# Redesigning a nanobody against a phage gp6-like head-tail connector protein

Target sequence: MDEKVYFRLSYETMTADTEDFINGCLERAGRADCNDPDAEIAWARSAIELWYHLAMAGRAPEDVADRDHLRLTGMLLRAPTAEQRSWQQ

Starting nanobody, numbered sequentially along the chain: QVQLVESGGGLVQAGGSLRLSCAASGFTLDYAIMRWYRQAPGKEREWVAAIFWFFGSTYYADSVKGRFTISRDNAKNTVYLQMNSLKPEDTAVYYCNVKYLDEDGEELSYWGQGTQVTVSA

The predicted pose of the binder on its target:
Amino acid sequence: MDEKVYFRLSYETMTADTEDFINGCLERAGRADCNDPDAEIAWARSAIELWYHLAMAGRAPEDVADRDHLRLTGMLLRAPTAEQRSWQQ
Amino acid sequence: QVQLVESGGGLVQAGGSLRLSCAASGFTLDYAIMRWYRQAPGKEREWVAAIFWFFGSTYYADSVKGRFTISRDNAKNTVYLQMNSLKPEDTAVYYCNVKYLDEDGEELSYWGQGTQVTVSA
Repeated sequence: MDEKVYFRLSYETMTADTEDFINGCLERAGRADCNDPDAEIAWARSAIELWYHLAMAGRAPEDVADRDHLRLTGMLLRAPTAEQRSWQQ
Repeated sequence: QVQLVESGGGLVQAGGSLRLSCAASGFTLDYAIMRWYRQAPGKEREWVAAIFWFFGSTYYADSVKGRFTISRDNAKNTVYLQMNSLKPEDTAVYYCNVKYLDEDGEELSYWGQGTQVTVSA
């Protein structure tokens, strides 16, 4: 008994869905009423790391995956932290 | 000017260990991917290990997983490749590479000169 479940997911769709997940994390982290903005950023980071493992497992070309990794990471670098979003200055 | 200088290669018996270094200068590594690649004579270059500088996350090719460890020293802008349990098939010239995006989103990529690793049976 060793039937595998197969499905079809393009590299582009996987990457776009990952980006949508990250954008959700960043939007929630940016709200003034967010309970834990640092957790949202950590979840976005973990999503990027998982996405890259899956891209490599699927044999995505390394230069394509590296460019997208750099781009997705840049989204997190530009996101304000809780300290940077301080409302009292 | 961006420069990468590899060192630490040499001749080692199978089962032995080596530690390669890649010293980077001319840029800040905050937002970069550093990779070790290798190329054996008559073979195409293949990637070996990667470190994503901002997160500190690491990735390995299946052929070296569990035997090689990539690490970094931020203060020295240096990446290391610890190679344990070396096999004759690990014989190659090892190159380090850095990739990052500039302010306009353009990918920049720079290579070191390479360091020879030879693993005897």

All structures and binding effects here are computed predictions, not measurements.

## Step 1: F52T+F54Y

In the binder's CDR2, Phe52 rests against target Tyr52 and His69, and Phe54 against target Thr73 and Leu77. Does predicted binding get worse or better with F52T+F54Y? Far better, and this variant becomes the current lead.

The binder shifts its pose. Its Thr52 hydrogen-bonds to target Glu49, Tyr54 lies against target Arg45, and Asp62 gains a salt bridge to target Arg59. More polar side chains may suit this charged surface, though neither substitution can be credited alone.

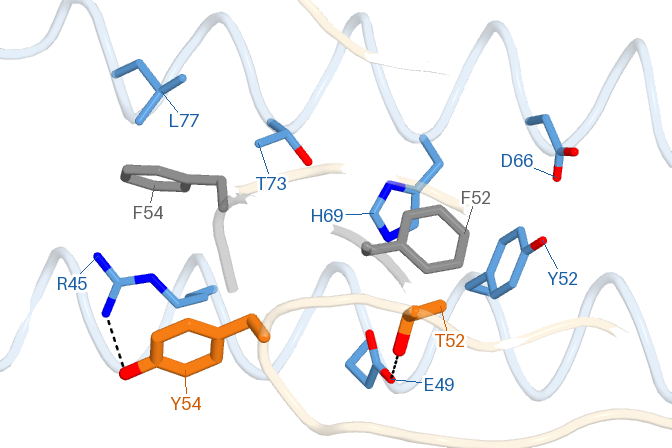
F52T+F54Y, with old side chains in gray, new ones in orange and target residues, including Arg45, Glu49 and Tyr52, in blue. Dashes in these pictures mark polar contacts in a single prediction; the text counts only contacts that most of the models share.

## Step 2: G105E

Gly105, in the binder's CDR3, only grazes target Arg78. Does G105E give better predicted affinity than the current lead has? No, about equal, so glycine stays.

Glu105 forms a salt bridge with target Arg78. The cost of pulling water away from both charges may cancel the benefit.

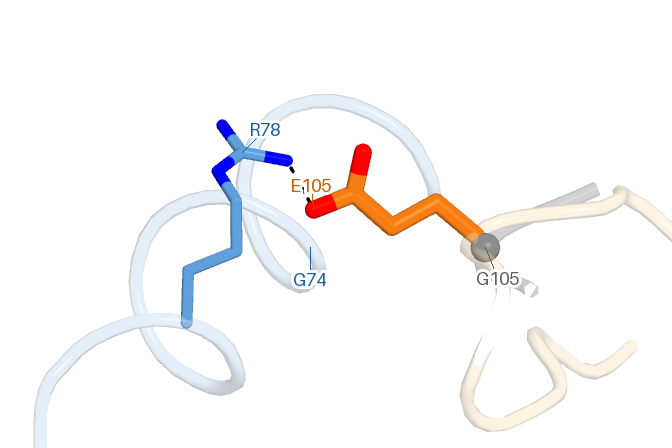
G105E beside target Gly74 and Arg78.

## Step 3: I33Q+L101T

Binder Ile33 touches target Asp66 and His69, while binder Leu101 touches target Leu70 and Thr73. Is I33Q+L101T predicted to bind more tightly? No, much more weakly, and both are dropped.

Gln33 hydrogen-bonds to target His69, and Thr101 to the backbone of target Leu70. These bonds probably fail to repay the loss of hydrophobic packing at one or both positions.

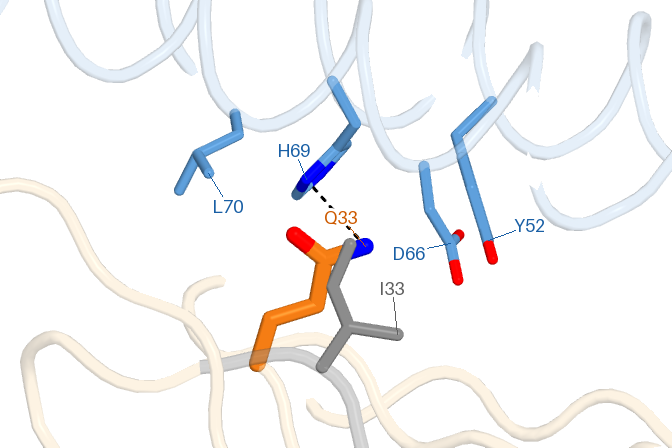
I33Q with target Tyr52, Asp66, His69 and Leu70.

## Step 4: Y31N

Tyr31, in the binder's CDR1, leans on target Thr73 and Leu77. Is binding expected to get worse or better with Y31N? Better, and the substitution is kept.

Asn31 gives up target Leu77 but still touches Thr73 and gains a hydrogen bond to Arg45. Its small amide seems a useful partner for that arginine.

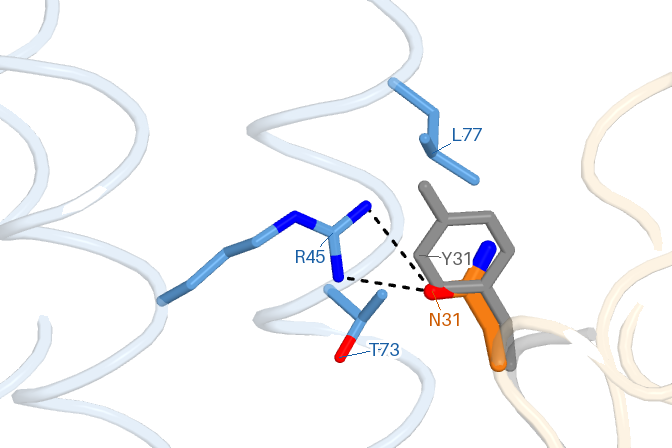
Y31N among target Arg45, Thr73 and Leu77.

## Step 5: F55T+Y100V

Binder Phe55 covers target Arg45 and Glu49, while binder Tyr100 hardly reaches target Leu70. Does F55T+Y100V improve modelled affinity? No, it is poorer, and the current lead stands.

Thr55 retains only target Glu49, and binder Thr52 loses its hydrogen bond to that glutamate. Val100 remains peripheral, so the missing phenyl ring is the likelier cause, although the pair cannot prove it.

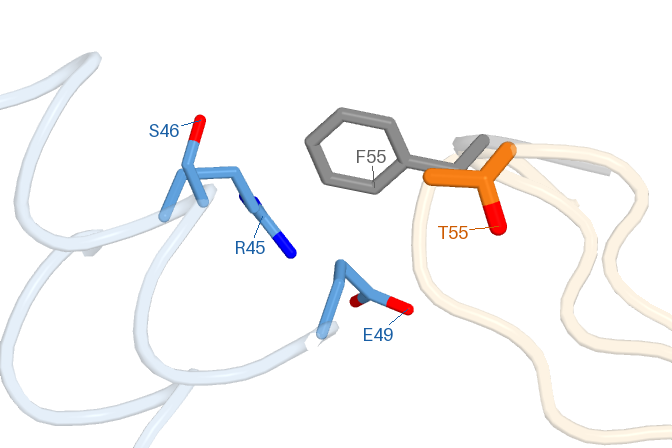
F55T next to target Arg45, Ser46 and Glu49.

## Step 6: R35P+T52Q

Binder Arg35 makes a salt bridge to target Asp66, hydrogen-bonds to target Tyr52 and touches target Glu62. Binder Thr52 bonds to target Glu49. Is R35P+T52Q computed to bind more tightly? No, far more weakly, so it is discarded.

Gln52 preserves the bond to target Glu49, but Pro35 makes no lasting contact. Losing the arginine's network probably matters most, and proline may also distort the strand.

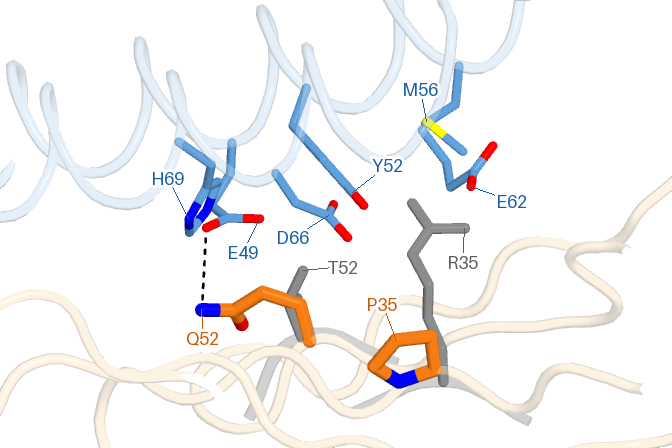
R35P+T52Q with target residues including Glu49, Tyr52, Glu62 and Asp66.

## Step 7: S57E

Binder Ser57 hydrogen-bonds to target Glu49. Does S57E make predicted binding worse or better? Worse, so serine stays.

Glu57 puts a negative charge beside target Glu49, which also loses its bond to binder Thr52. Repulsion in place of a hydrogen bond is the likely explanation.

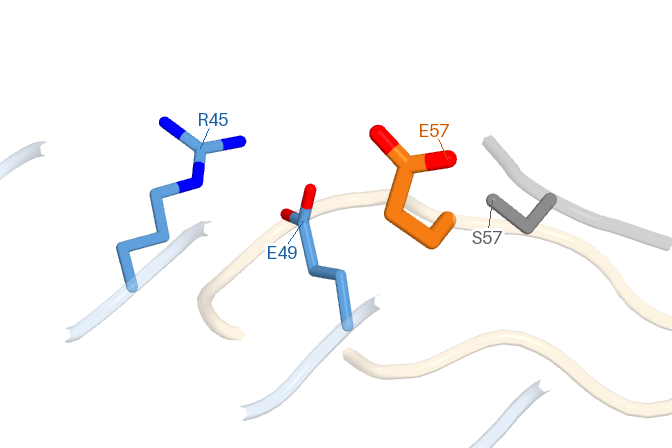
S57E near target Arg45 and Glu49.

## Step 8: G105L

Binder Gly105 still makes only glancing contact with target Arg78. Does G105L give better computed affinity than the current lead has? Yes, and leucine is carried forward.

Leu105 settles against target Leu77 and Arg78. Unlike the earlier glutamate, it offers a nonpolar surface, which plausibly suits both the target's leucine and the hydrocarbon stem of its arginine.

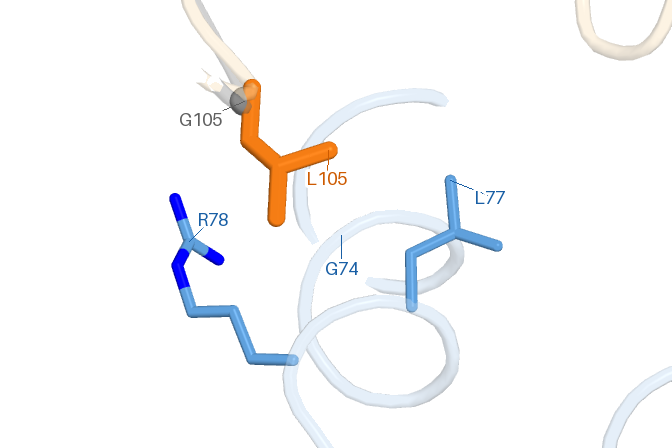
G105L with target Gly74, Leu77 and Arg78.

## Step 9: I33H+Y100W

Binder Ile33 sits against target Asp66 and His69, and binder Tyr100 just brushes target Leu70. Is I33H+Y100W expected to bind more tightly? No, much more weakly, and neither is kept.

His33 touches target His69 and Leu70 but not Asp66, while Trp100 stays marginal. Binder Arg35 and Asn31 lose their hydrogen bonds to target Tyr52 and Arg45, respectively. The histidine may unsettle its neighbours, though an indirect effect of tryptophan is also possible.

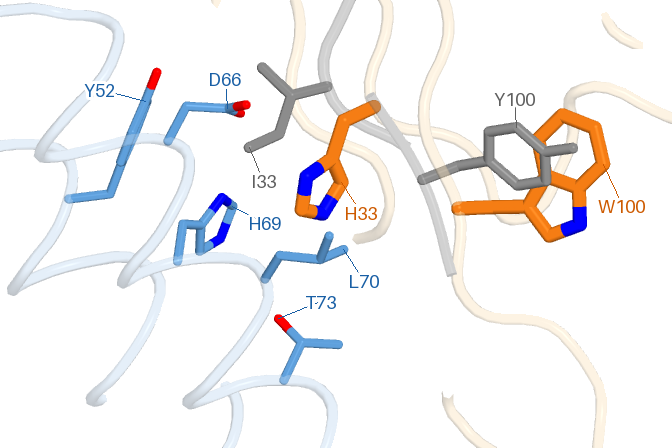
I33H+Y100W with target residues including Asp66, His69 and Leu70.

## Step 10: M34F+E107I

Binder Met34 has no consistent contact with the target, and binder Glu107 touches target Leu70. Does modelled binding get worse or better with M34F+E107I? Better, and both join the current lead.

Ile107 nestles against target Arg67, Leu70 and Arg71, and binder Lys99 gains a salt bridge to target Asp63. Nonpolar packing on leucine and arginine stems may again be helping. Phe34 stays out of the interface, but could contribute from within the fold.

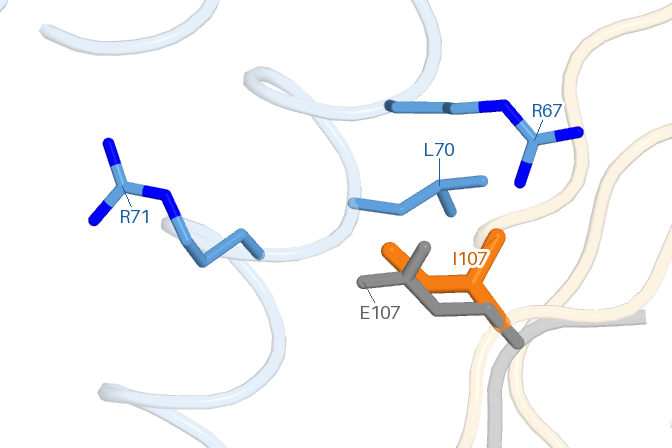
E107I against target Arg67, Leu70 and Arg71.

## Step 11: Y54L+L105V

Binder Tyr54 lies on target Arg45, and binder Leu105 on target Leu77 and Arg78. Does Y54L+L105V raise predicted affinity? No, it falls sharply, and the pair is set aside.

Leu54 moves to target Leu77, and the shorter Val105 loses steady contact. The hydrogen bonds from binder Asn31 to target Arg45 and from binder Thr52 to target Glu49 disappear. Either substitution could have removed an anchor for the pose.

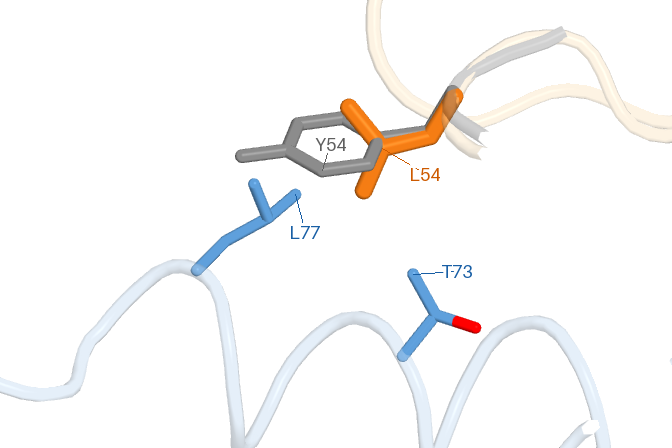
Y54L with target Thr73 and Leu77, the old binder overlaid on the new pose.

## Step 12: Y59H

Binder Tyr59 contacts target Tyr52, His53 and Met56, with a hydrogen bond to the histidine. Is Y59H predicted to bind more tightly? No, binding is essentially unchanged, so tyrosine remains.

His59 touches the same residues without that bond, while binder Ser57 gains one to target His53. Either ring appears able to cover this patch.

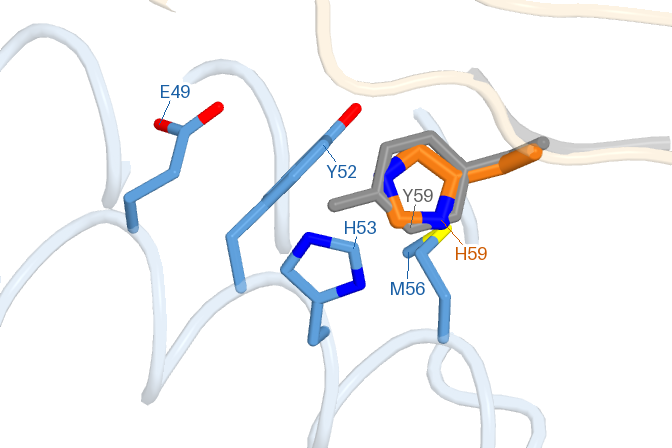
Y59H beside target Glu49, Tyr52, His53 and Met56.

## Step 13: L105Y

Binder Leu105 spans target Leu77 and Arg78. Is binding expected to get worse or better with L105Y? Far worse, so leucine stays.

Tyr105 hydrogen-bonds to target Arg78 but misses Leu77, and binder Asn31 and Thr52 lose their bonds to target Arg45 and Glu49. The larger ring may fit only when the whole binder sits differently.

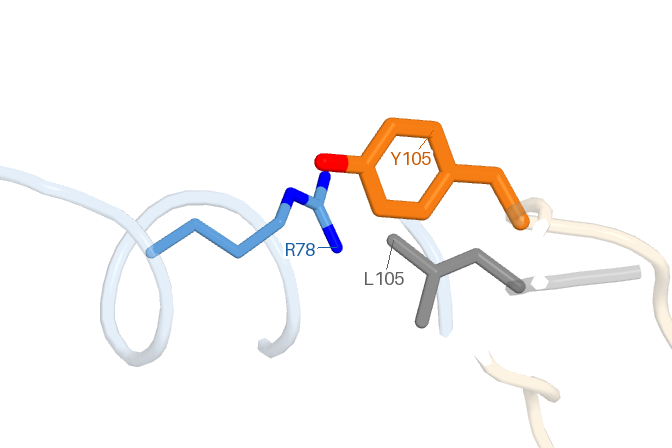
L105Y with target Arg78, the old binder overlaid on the new pose.

## Step 14: Y54V

Binder Tyr54 rests on target Arg45. Does Y54V give better modelled affinity than the current lead has? No, much poorer, and it is dropped.

Val54 goes to target Thr73 and Leu77, and the hydrogen bonds from binder Asn31 and Thr52 to target Arg45 and Glu49 vanish again. Phenylalanine and leucine here also sit by target Leu77, suggesting that tyrosine's polar ring helps hold the loop toward the arginine.

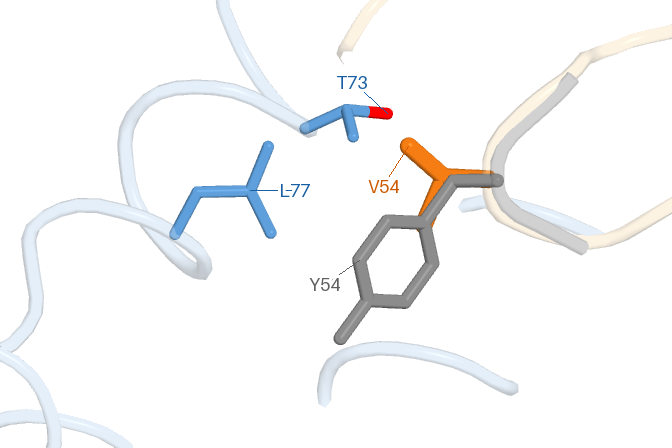
Y54V with target Thr73 and Leu77, the old binder overlaid on the new pose.

## Step 15: L105Q

Binder Leu105, against target Leu77 and Arg78, now becomes a polar residue of similar size. Is L105Q computed to bind more tightly? No, far more weakly, and the current lead stands.

Gln105 finds no stable partner, and binder Asn31 and Thr52 lose the same bonds. Of the residues tried here, only leucine packs against target Leu77, which may explain its advantage. The contacts do not explain why glutamate was tolerated in an earlier lead.

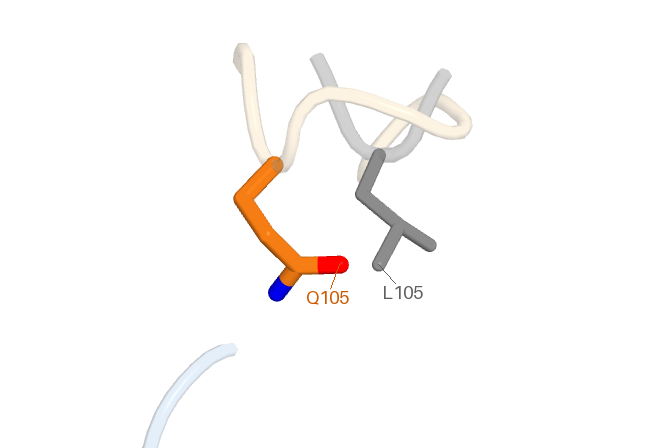
L105Q, the old binder overlaid on the new pose, with no target residue near enough to draw.

## Step 16: I33A+Y59I

Binder Ile33 meets target Asp66 and His69, and binder Tyr59 meets target Tyr52, His53 and Met56. Does predicted binding get worse or better with I33A+Y59I? Far worse, and neither is adopted.

The variant cannot be placed reliably on the target, so its contacts are unknown. Shrinking both side chains may simply remove too much packing.

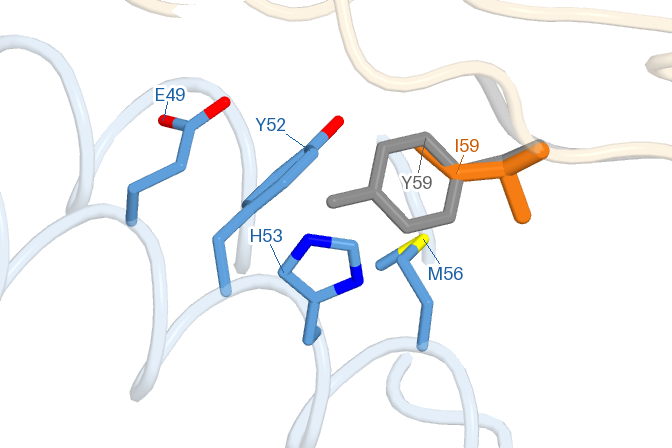
Y59I with target Glu49, Tyr52, His53 and Met56, the variant overlaid on the earlier design's pose.

## The final design: Y31N+M34F+F52T+F54Y+G105L+E107I

The best design is the one from step 10. It is predicted to bind far better than the starting nanobody, with a confidently modelled interface.

Final sequence: QVQLVESGGGLVQAGGSLRLSCAASGFTLDNAIFRWYRQAPGKEREWVAAITWYFGSTYYADSVKGRFTISRDNAKNTVYLQMNSLKPEDTAVYYCNVKYLDEDLEILSYWGQGTQVTVSA

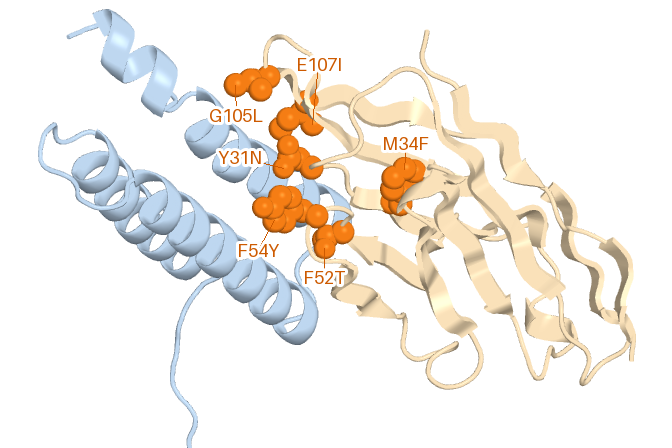
The final complex, with the target in pale blue, the binder in pale orange and side chains that differ from the start as orange spheres.

## What this target wants from a binder

Around target Arg45 and Glu49, the predictions favor small, neutral hydrogen-bonding residues (binder Asn31, Thr52 and Ser57) alongside rings (binder Tyr54 and Phe55). At binder position 59, either tyrosine or histidine covers target Tyr52, His53 and Met56.

At the target's acidic patch of Glu62, Asp63 and Asp66, the favored design supplies positive charge from Arg35 and Lys99 and a hydrogen bond from Tyr37. Binder Ile33 packs nearby, and every variant replacing it fares much worse, though always with a second substitution.

Along the target helix from Arg67 to Arg78, the predictions favor aliphatic side chains: binder Leu101, Ile107 and, most clearly, Leu105.

They disfavor a negative charge beside target Glu49, an aliphatic residue at binder position 54, and tyrosine or glutamine at 105. A new hydrogen bond or salt bridge does not ensure better predicted binding, especially when it displaces packing or costs bonds elsewhere in the interface.